Review of a minibinder against ribosomal protein bS20

The starting design is an 88-residue minibinder that lays two helices against a largely helical face of small ribosomal subunit protein bS20 from Dadabacteria bacterium. All structures and binding outcomes here are computer predictions rather than measurements.

Target sequence: MGLRTKSAQKKHRQNLKRRERNRFVTSTLKTKIKRYSEVVENEDIEQSQTLLKELVSLTDKAATKGVIHKKKASRYVSRFSKKLSDLSQSAGS

Starting binder sequence: HEEGELSEGERERRRRRLRRRIRGYRQKAEKLKPVLQRLKARARRLAAQGEEGEEALEATEEKIDNIGDDLQEYADAISAIRRRLRHL

Co-folded model of the target and the binder:
């Protein structure tokens, strides 16, 4: 009666390891998003374009690893690109 | 790289633009907050249904996550703009 299933214990350990990896990837992504937002709001177009490329790559990798859902990754990339495009147009260039 | 000294007129115009952006982000956030609260309430009700509500709960939680990301984006943008206004 006191023997737990080995499969359930293995699933628990795998879930904890997956959560730790996901938290690291998510934290890194949030840090990059915050920096991107700052650079875009400072209207630094060149640095914004560079950070956008890095952010798209990081977001795509997170989706490939299953850290975020593919739908969420697609939404992120779309919103990042639109944010830069909107700001560039409204900057009155 | 040609961000040299701004004239006072240009500085004031930029301040006005930045304040408009803050108001815009705040308005977007205020529109989403009640939607987020209603979705959170729906998620609690669906969770109480157990396995019968599992599929609808998952869809509702996805919407909650998306709105949370939007709200965080608006907050980050506002913080960045406030920092710029302090130095403009």
């Amino acid at each position: 009666m006191g023997l737990r299933t080995k499969s359930a214990q293995k699933k628990h350990r795998q879930n904890l390891k997956r959560r730790e990896r996901n938290r690291f990837v998510t934290s890194t992504l949030k840090t990059k998003i915050k920096r991107y937002s700052e650079v875009v709001e400072n209207e630094d177009i060149e640095q914004s374009q560079t950070l956008l490329k890095e952010l798209v790559s990081l977001t795509d990798k997170a989706a490939t690893k299953g850290v975020i859902h593919k739908k969420k990754a697609s939404r992120y990339v779309s919103r990042f690109s639109k944010k830069l495009s909107d700001l560039s147009q409204s900057a009155g260039s | 790289h040609e961000e040299g000294e701004l004239s006072e007129g240009e500085r004031e115009r930029r301040r006005r633009r930045l304040r408009r952006r803050i108001r815009g982000y705040r308005q977007k956030a205020e529109k989403l907050k009640p939607v987020l609260q209603r979705l959170k309430a729906r998620a609690r009700r669906l969770a109480a249904q157990g396995e019968e509500g599992e599929e609808a709960l998952e869809a509702t939680e996805e919407k909650i996550d998306n709105i949370g990301d939007d709200l965080q984006e608006y907050a980050d943008a506002i913080s960045a703009i406030r920092r710029r206004l302090r130095h403009l």

On the binder's first helix, Arg17, Arg21 and Tyr25 address an acidic patch formed by target Glu41 and Glu43. On the second, Asp65, Asp69, Asp70 and Glu73 face a basic patch of target Lys72, Arg75 and Arg79. That helix continues, from position 76 to 84, past target Lys34, Glu38, Glu41 and Asn42. Each trial edits the best binder so far, called the reference, and is compared with it.

Trial 1 combines Arg17→Glu, Asp65→Ile and Ala80→Gly. Arg17 and Asp65 form salt bridges with target Glu43 and Lys72 respectively, and Ala80 rests against target Glu38 and Glu41. The variant ranks far lower, and its placement is uncertain. Lost charge pairs and a helix-loosening glycine could all contribute.

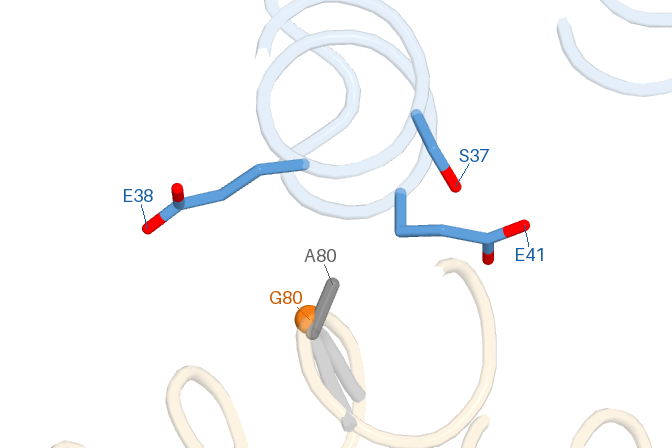
Ala80→Gly is overlaid on the reference pose near target Ser37, Glu38 and Glu41, with the old residue gray, the new one orange and the target's residues blue. The close-ups each come from a single predicted structure, whose polar contacts are dashed; the discussion ignores those that don't recur across predictions.

Trial 2 makes Asp65→Tyr and Asn66→Trp, replacing the partner of target Lys72 and a residue lying against target Arg75. It ranks far below the reference, with no dependable binding geometry. Large aromatics may fit poorly at this charged edge.

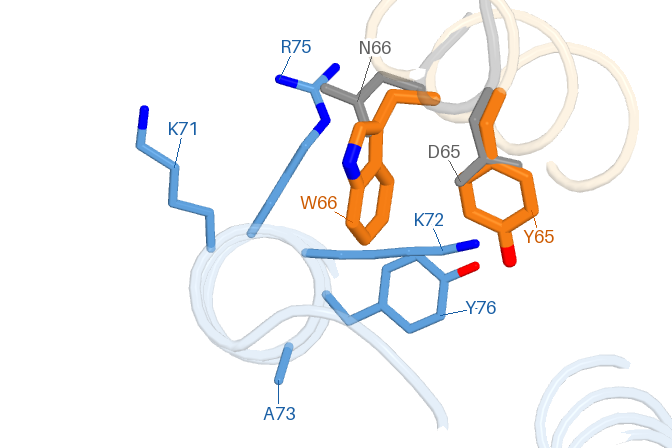
Asp65→Tyr and Asn66→Trp are overlaid on the reference pose near target Lys72, Arg75 and Tyr76.

Trial 3 pairs Asp69→Glu with Glu73→Arg. Asp69 bridges to target Lys72 and hydrogen-bonds to target Tyr76, while Glu73 pairs with target Arg79. The design ranks much lower and cannot be placed reliably. Arginine probably repels the basic patch, and the longer acid may misalign the bonds at 69.

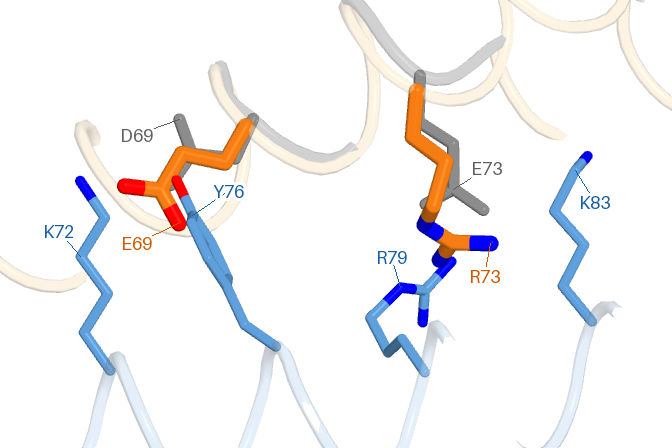
Asp69→Glu and Glu73→Arg are overlaid on the reference pose beside target Lys72, Tyr76 and Arg79.

Trial 4 tries Arg21→Tyr and Asp76→Glu. Arg21 pairs with target Glu41 and Glu43, and Asp76 leans on target Lys34. This ranks far lower. The new contacts are uncertain, but removing a positive charge from beside the acidic patch is a plausible cost.

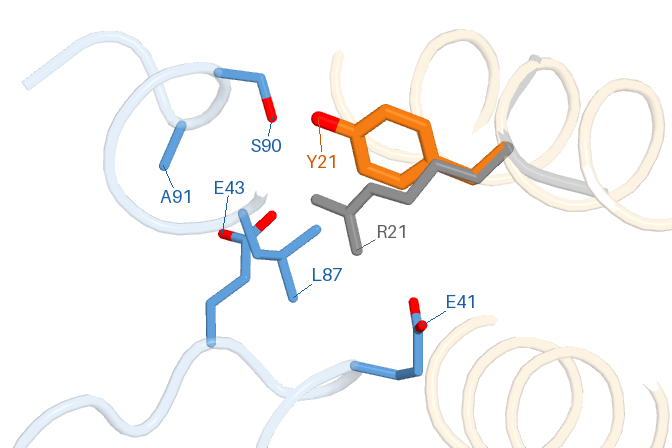
Arg21→Tyr is overlaid on the reference pose near target Glu41, Glu43 and Leu87.

In trial 5, Asp65→Gln neutralizes the partner of target Lys72, and Tyr74→Gln replaces a ring that only grazes target Arg79. The result ranks lower, without a settled pose. Glutamine cannot form the salt bridge, which may account for part of the drop.

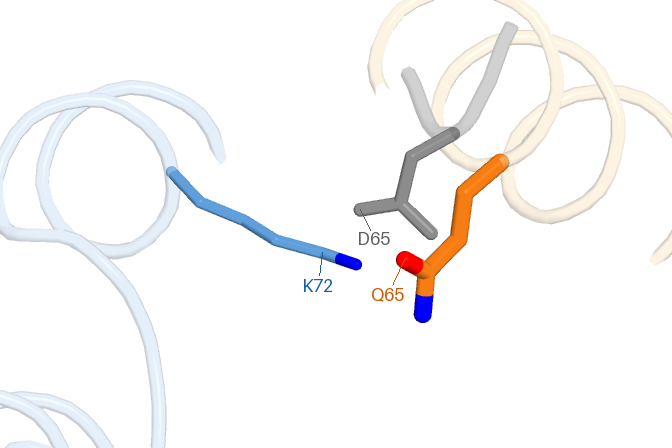
Asp65→Gln is shown with target Lys72.

Trial 6 brings Arg21→Lys, Asp69→Lys and Asp76→Glu. On the target, the old residues meet the acidic patch, Lys72 and Tyr76, and Lys34, respectively. It ranks lower, and its position is unresolved. The charge reversal at 69 is a likely burden, since it would set lysine against lysine.

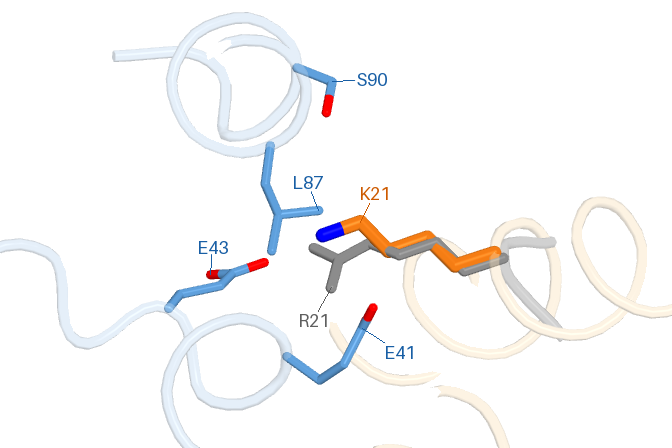
Arg21→Lys is overlaid on the reference pose beside target Glu41 and Glu43.

Trial 7 joins Gly24→Ala, at a position with no lasting target contact, to Ala77→Asp, where alanine sits against target Glu41. The pair ranks below the reference. No trustworthy pose emerges, though an acid so near Glu41 would be expected to repel it.

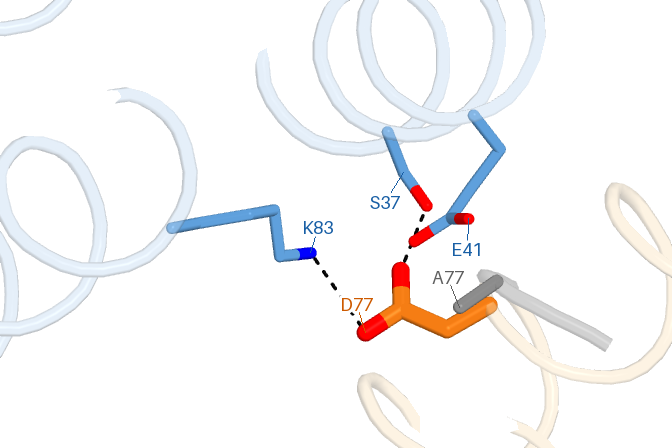
Ala77→Asp is shown among target Ser37, Glu41 and Lys83.

Trial 8 makes Ala77→Glu and Arg84→Ser, changing residues that touch target Glu41 and Asn42 respectively. The variant ranks far lower and has no clear placement. Crowding like charges may hurt, as may losing the arginine's reach.

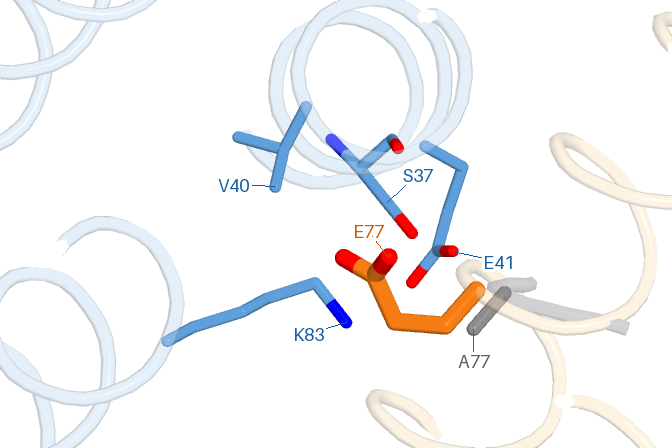
Ala77→Glu is overlaid on the reference pose near target Ser37, Glu41 and Lys83.

Trial 9 combines Asp76→Phe and Ala77→Ser, where the old residues lie against target Lys34 and Glu41 respectively. It ranks far higher, and both edits enter the reference. Phe76 covers target Ile33 as well as Lys34, while Ser77 stays against target Glu41 and adds a hydrogen bond to target Lys83. Binder Arg17 loses its salt bridge. Burying nonpolar surface and adding a small, neutral bonding group probably help, though their shares cannot be separated.

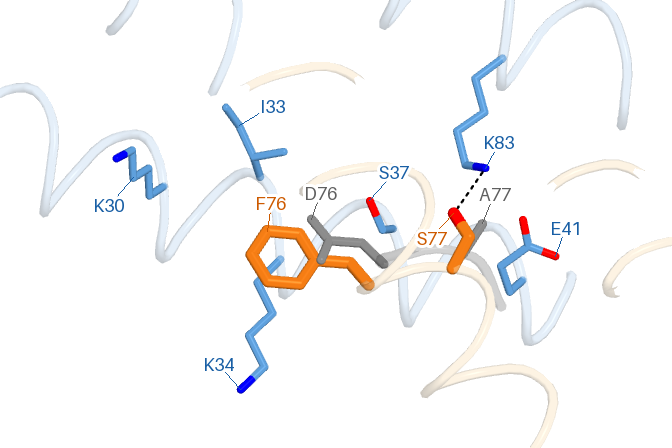
Asp76→Phe and Ala77→Ser are shown with target Ile33, Lys34, Glu41 and Lys83.

Trial 10 tries Arg17→Tyr and Asp70→Tyr. Arg17 now has no regular partner, whereas Asp70 bridges to target Arg75 and Arg79. The design ranks much lower. Tyr17 stays unengaged and Tyr70 merely rests on Arg79, while binder Asn66 and Arg83 lose their contacts with target Arg75 and Glu38. Packing seems a poor substitute for negative charge at 70.

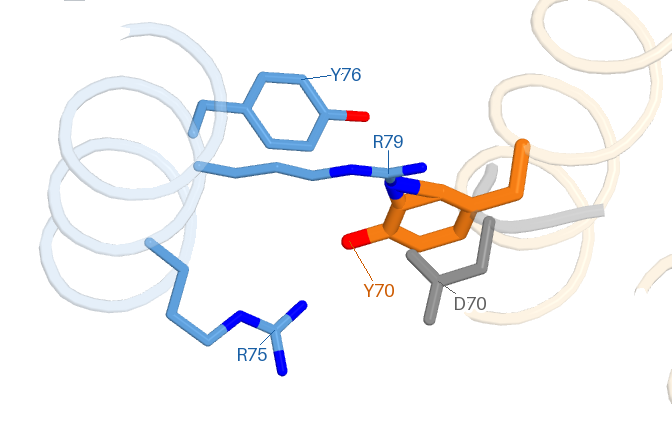
Asp70→Tyr is shown beside target Arg75, Tyr76 and Arg79.

Trial 11 couples Arg17→Tyr, at the same unengaged position, with Ser77→Asp, replacing the serine that meets target Glu41 and Lys83. It ranks far lower. Asp77 bonds to target Ser37 and Lys83, and binder Ala80 also reaches Ser37, but binder Tyr25 lets go of target Glu41 and binder Arg21 of target Glu43. An acid here appears to disturb the neighboring network despite gaining a salt bridge.

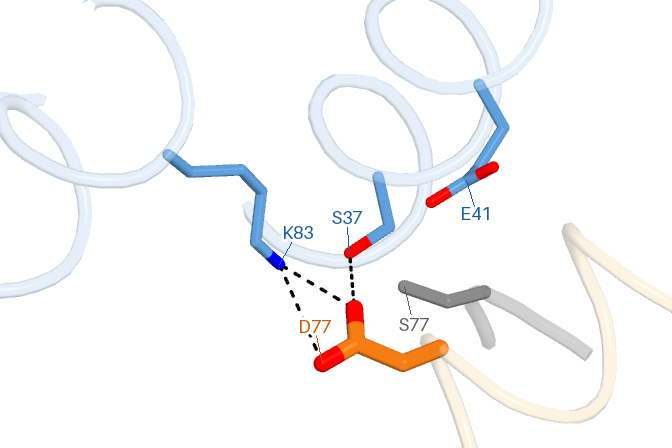
Ser77→Asp is shown with target Ser37, Glu41 and Lys83.

Trial 12 makes Arg21→Lys, Tyr25→Leu and Glu73→Pro. Arg21 spans the acidic patch, Tyr25 hydrogen-bonds to target Glu41 and Lys83, and Glu73 pairs with target Arg79. The combination ranks far below the reference. Lys21 keeps only Glu41, Leu25 falls out of contact, and Pro73 just brushes target Ile33 and Ser37. Proline may also distort the second helix.

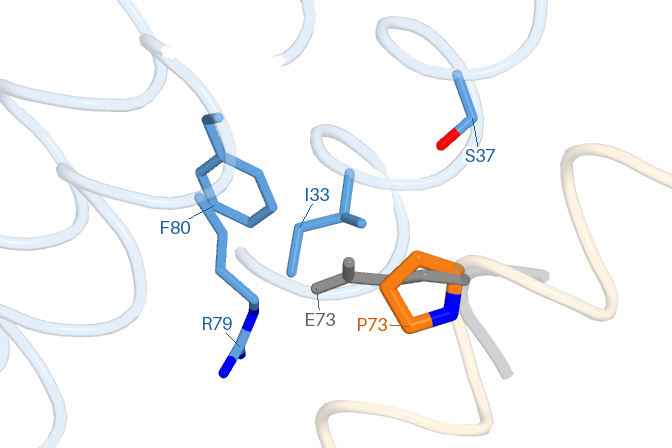
Glu73→Pro is shown among target Ile33, Ser37, Arg79 and Phe80.

Trial 13 brings Lys28→Arg, Asp70→Glu and Glu73→Phe. Lys28 has no persistent contact, Asp70 pairs with target Arg75 and Arg79, and Glu73 shares Arg79. The variant ranks higher, and all three edits carry forward. Phe73 nestles among target Lys30, Ile33, Tyr76, Arg79 and Phe80. Glu70 holds Arg79, Arg28 remains free, and binder Asp69 and Gln72 gain bonds to target Lys30. The ring likely fills a nonpolar pocket while Glu70 satisfies the nearby charge, although no edit is tested alone.

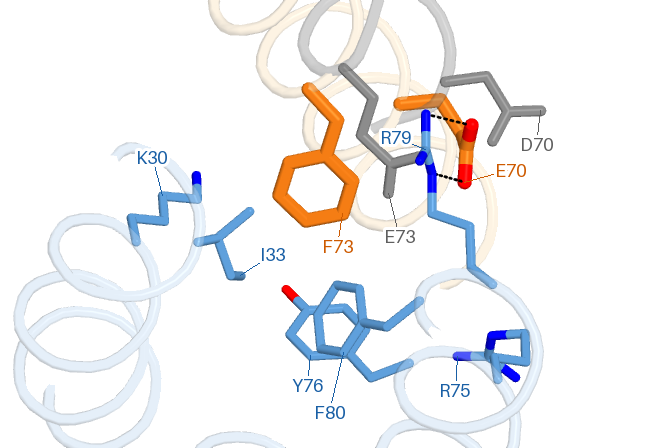
Glu73→Phe and Asp70→Glu are shown with target Lys30, Ile33, Tyr76, Arg79 and Phe80.

Trial 14 pairs Arg21→Leu with Phe73→Asp. Arg21 meets target Glu41, Glu43 and now Leu87, and Phe73 occupies the pocket. This ranks far lower. Leu21 finds no stable partner, Asp73 only hydrogen-bonds to target Ser37, and binder Tyr25 and Phe76 lose packing against target Glu41 and Ile33 respectively. Both edits look mismatched, with a hydrocarbon facing acids and an acid facing nonpolar surface.

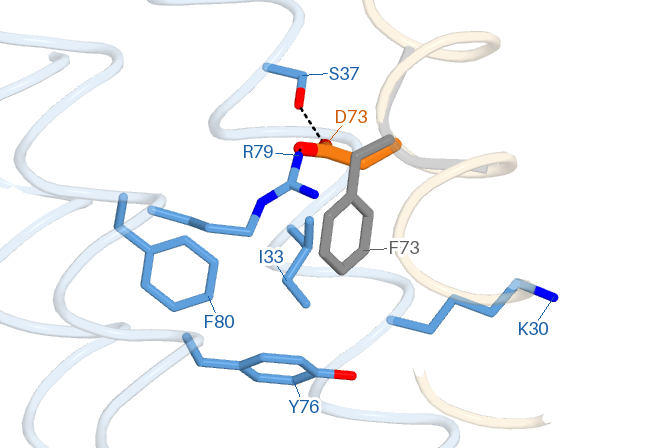
Phe73→Asp is shown near target Ile33, Ser37, Tyr76 and Phe80.

Trial 15 combines Arg21→Ile, Asp65→Gly and Ile81→Phe. On the target, these positions touch the acidic patch and Leu87, Lys72, and Glu41, respectively. The design ranks much lower, with its docking left uncertain. Removing salt bridges at both ends of the interface is a likely cause, and the larger ring may add crowding.

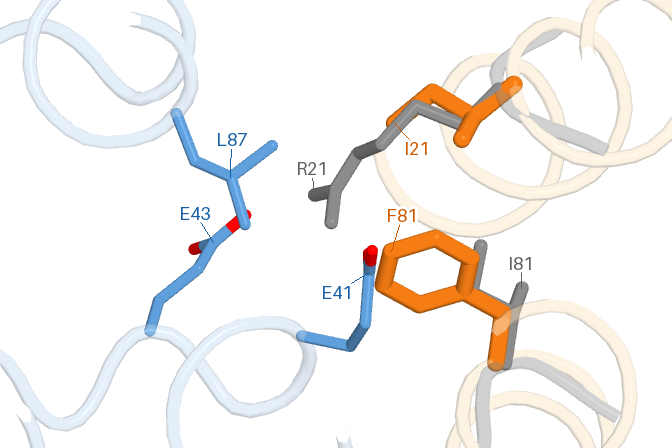
Arg21→Ile and Ile81→Phe are overlaid on the reference pose near target Glu41, Glu43 and Leu87.

Trial 16 tries Glu61→Trp, Phe76→Tyr and Arg84→Leu. Glu61 has no consistent partner, Phe76 covers target Ile33 and Lys34, and Arg84 engages target Asn42, Glu43 and the backbone of Glu41. It ranks about level, so the reference stays. Trp61 reaches target His12, Tyr76 preserves the ring's contacts, and Leu84 lies against target Glu41 and Asn42. Binder Arg17 and Arg21 gain contacts at the acidic patch, while links to target Lys30 and Leu87 are lost. The gains and losses may simply cancel.

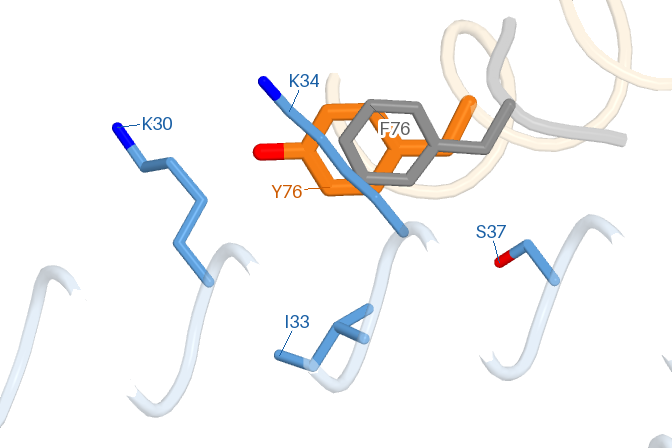
Phe76→Tyr is shown beside target Ile33 and Lys34.

Trial 17 makes Glu61→Leu, Phe73→Glu and Ser77→Arg. Glu61 is unengaged, Phe73 sits in the pocket, and Ser77 hydrogen-bonds to target Glu41 and Lys83. The result ranks far lower and yields no reliable arrangement. The pocket presumably loses its filling, and arginine may be too large for position 77.

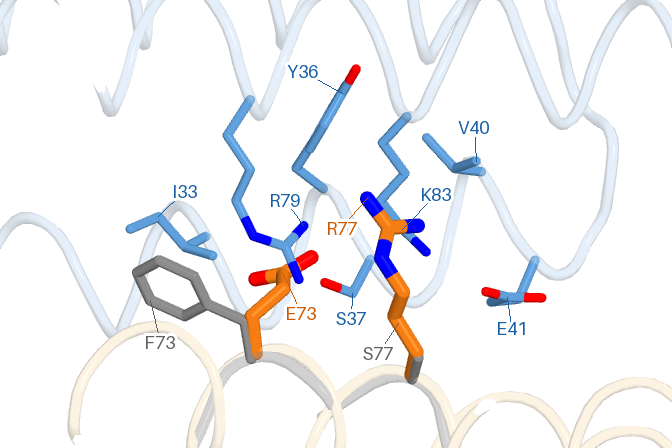
Phe73→Glu and Ser77→Arg are overlaid on the reference pose near target Ile33, Glu41, Arg79 and Lys83.

Trial 18 brings Tyr25→Leu, Glu54→Ser and Arg83→Phe. Tyr25 bonds to target Glu41 and Lys83, Glu54 lacks a regular contact, and Arg83 pairs with target Glu38. The variant ranks far below the reference. None of the new side chains holds on to the target, binder Arg21 loses target Glu43 and Leu87, and binder Asp69 loses target Lys30. Removing polar anchors seems to loosen the wider interface.

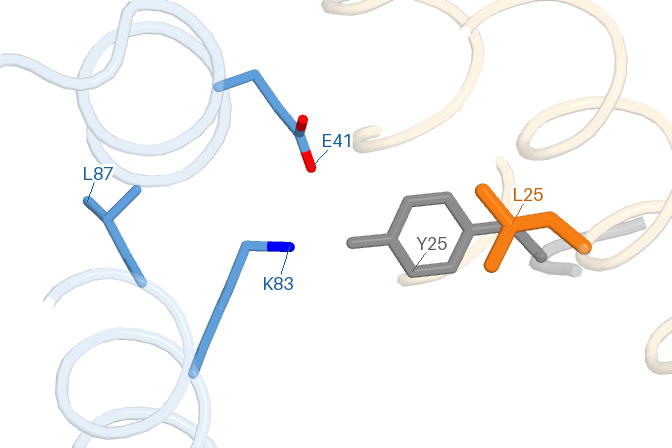
Tyr25→Leu is shown with target Glu41, Lys83 and Leu87.

Trial 19 combines Glu62→Asp, Phe73→Asp and Phe76→Glu. Glu62 pairs with target Arg75, Phe73 fills the pocket, and Phe76 covers target Ile33 and Lys34. It ranks far lower. Asp62 bridges to target Lys71 and Arg75, Asp73 pairs with target Arg79 as binder Glu70 loses it, and Glu76 touches only Lys34. The new salt bridges apparently cannot make up for uncovering the nonpolar surface around Ile33.

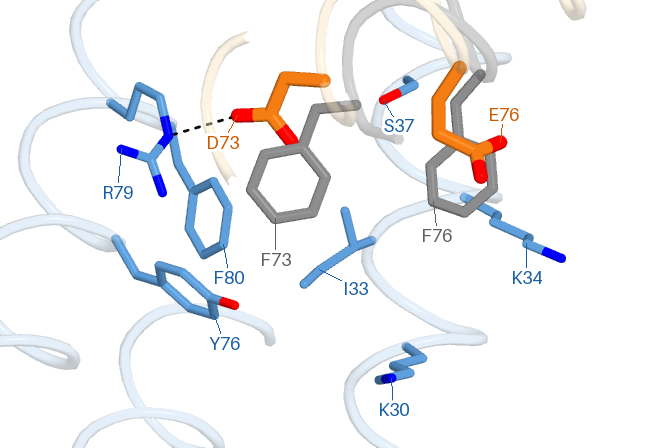
Phe73→Asp and Phe76→Glu are shown with target Ile33, Lys34, Arg79 and Phe80.

The best design overall comes from trial 13 and carries Lys28→Arg, Asp70→Glu, Glu73→Phe, Asp76→Phe and Ala77→Ser. It ranks far higher than the start, and its interface is predicted with confidence.

Final binder sequence: HEEGELSEGERERRRRRLRRRIRGYRQRAEKLKPVLQRLKARARRLAAQGEEGEEALEATEEKIDNIGDELQFYAFSISAIRRRLRHL

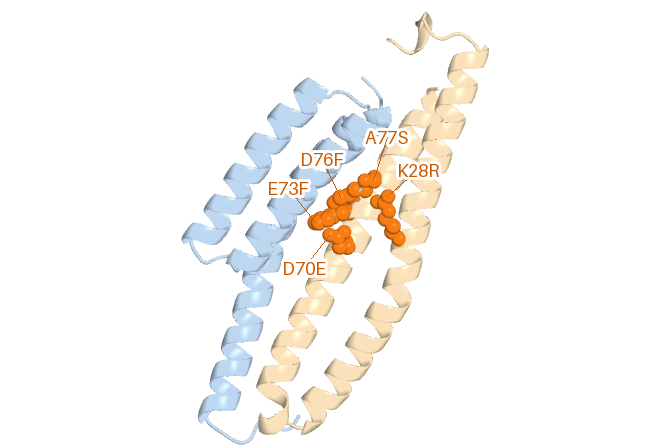
The final complex is shown with the target pale blue, the binder pale orange and the side chains that differ from the start as orange spheres.

The predictions favor a binder with an aromatic center flanked by complementary charges, bearing in mind that every trial changes several residues. The center is phenylalanine at binder position 73, in the pocket around target Ile33, Tyr76 and Phe80, and a ring at binder position 76 over target Ile33 and Lys34, where tyrosine also appears tolerated. Position 77 suits a small, neutral side chain such as serine, able to bond with target Glu41 and Lys83.

On one flank, the favored binder presents acids at 62, 65, 69 and 70 to target Lys72, Arg75 and Arg79. On the other, it keeps Arg21 and Tyr25 around target Glu41, and Arg83 opposite target Glu38, while position 84 looks more flexible. The predictions argue against acids at 77, trading the central rings for acids, proline or arginine at 73, and nonpolar replacements for the polar anchors at 21, 25, 65 and 70. An added salt bridge is not expected to improve binding if it displaces these contacts.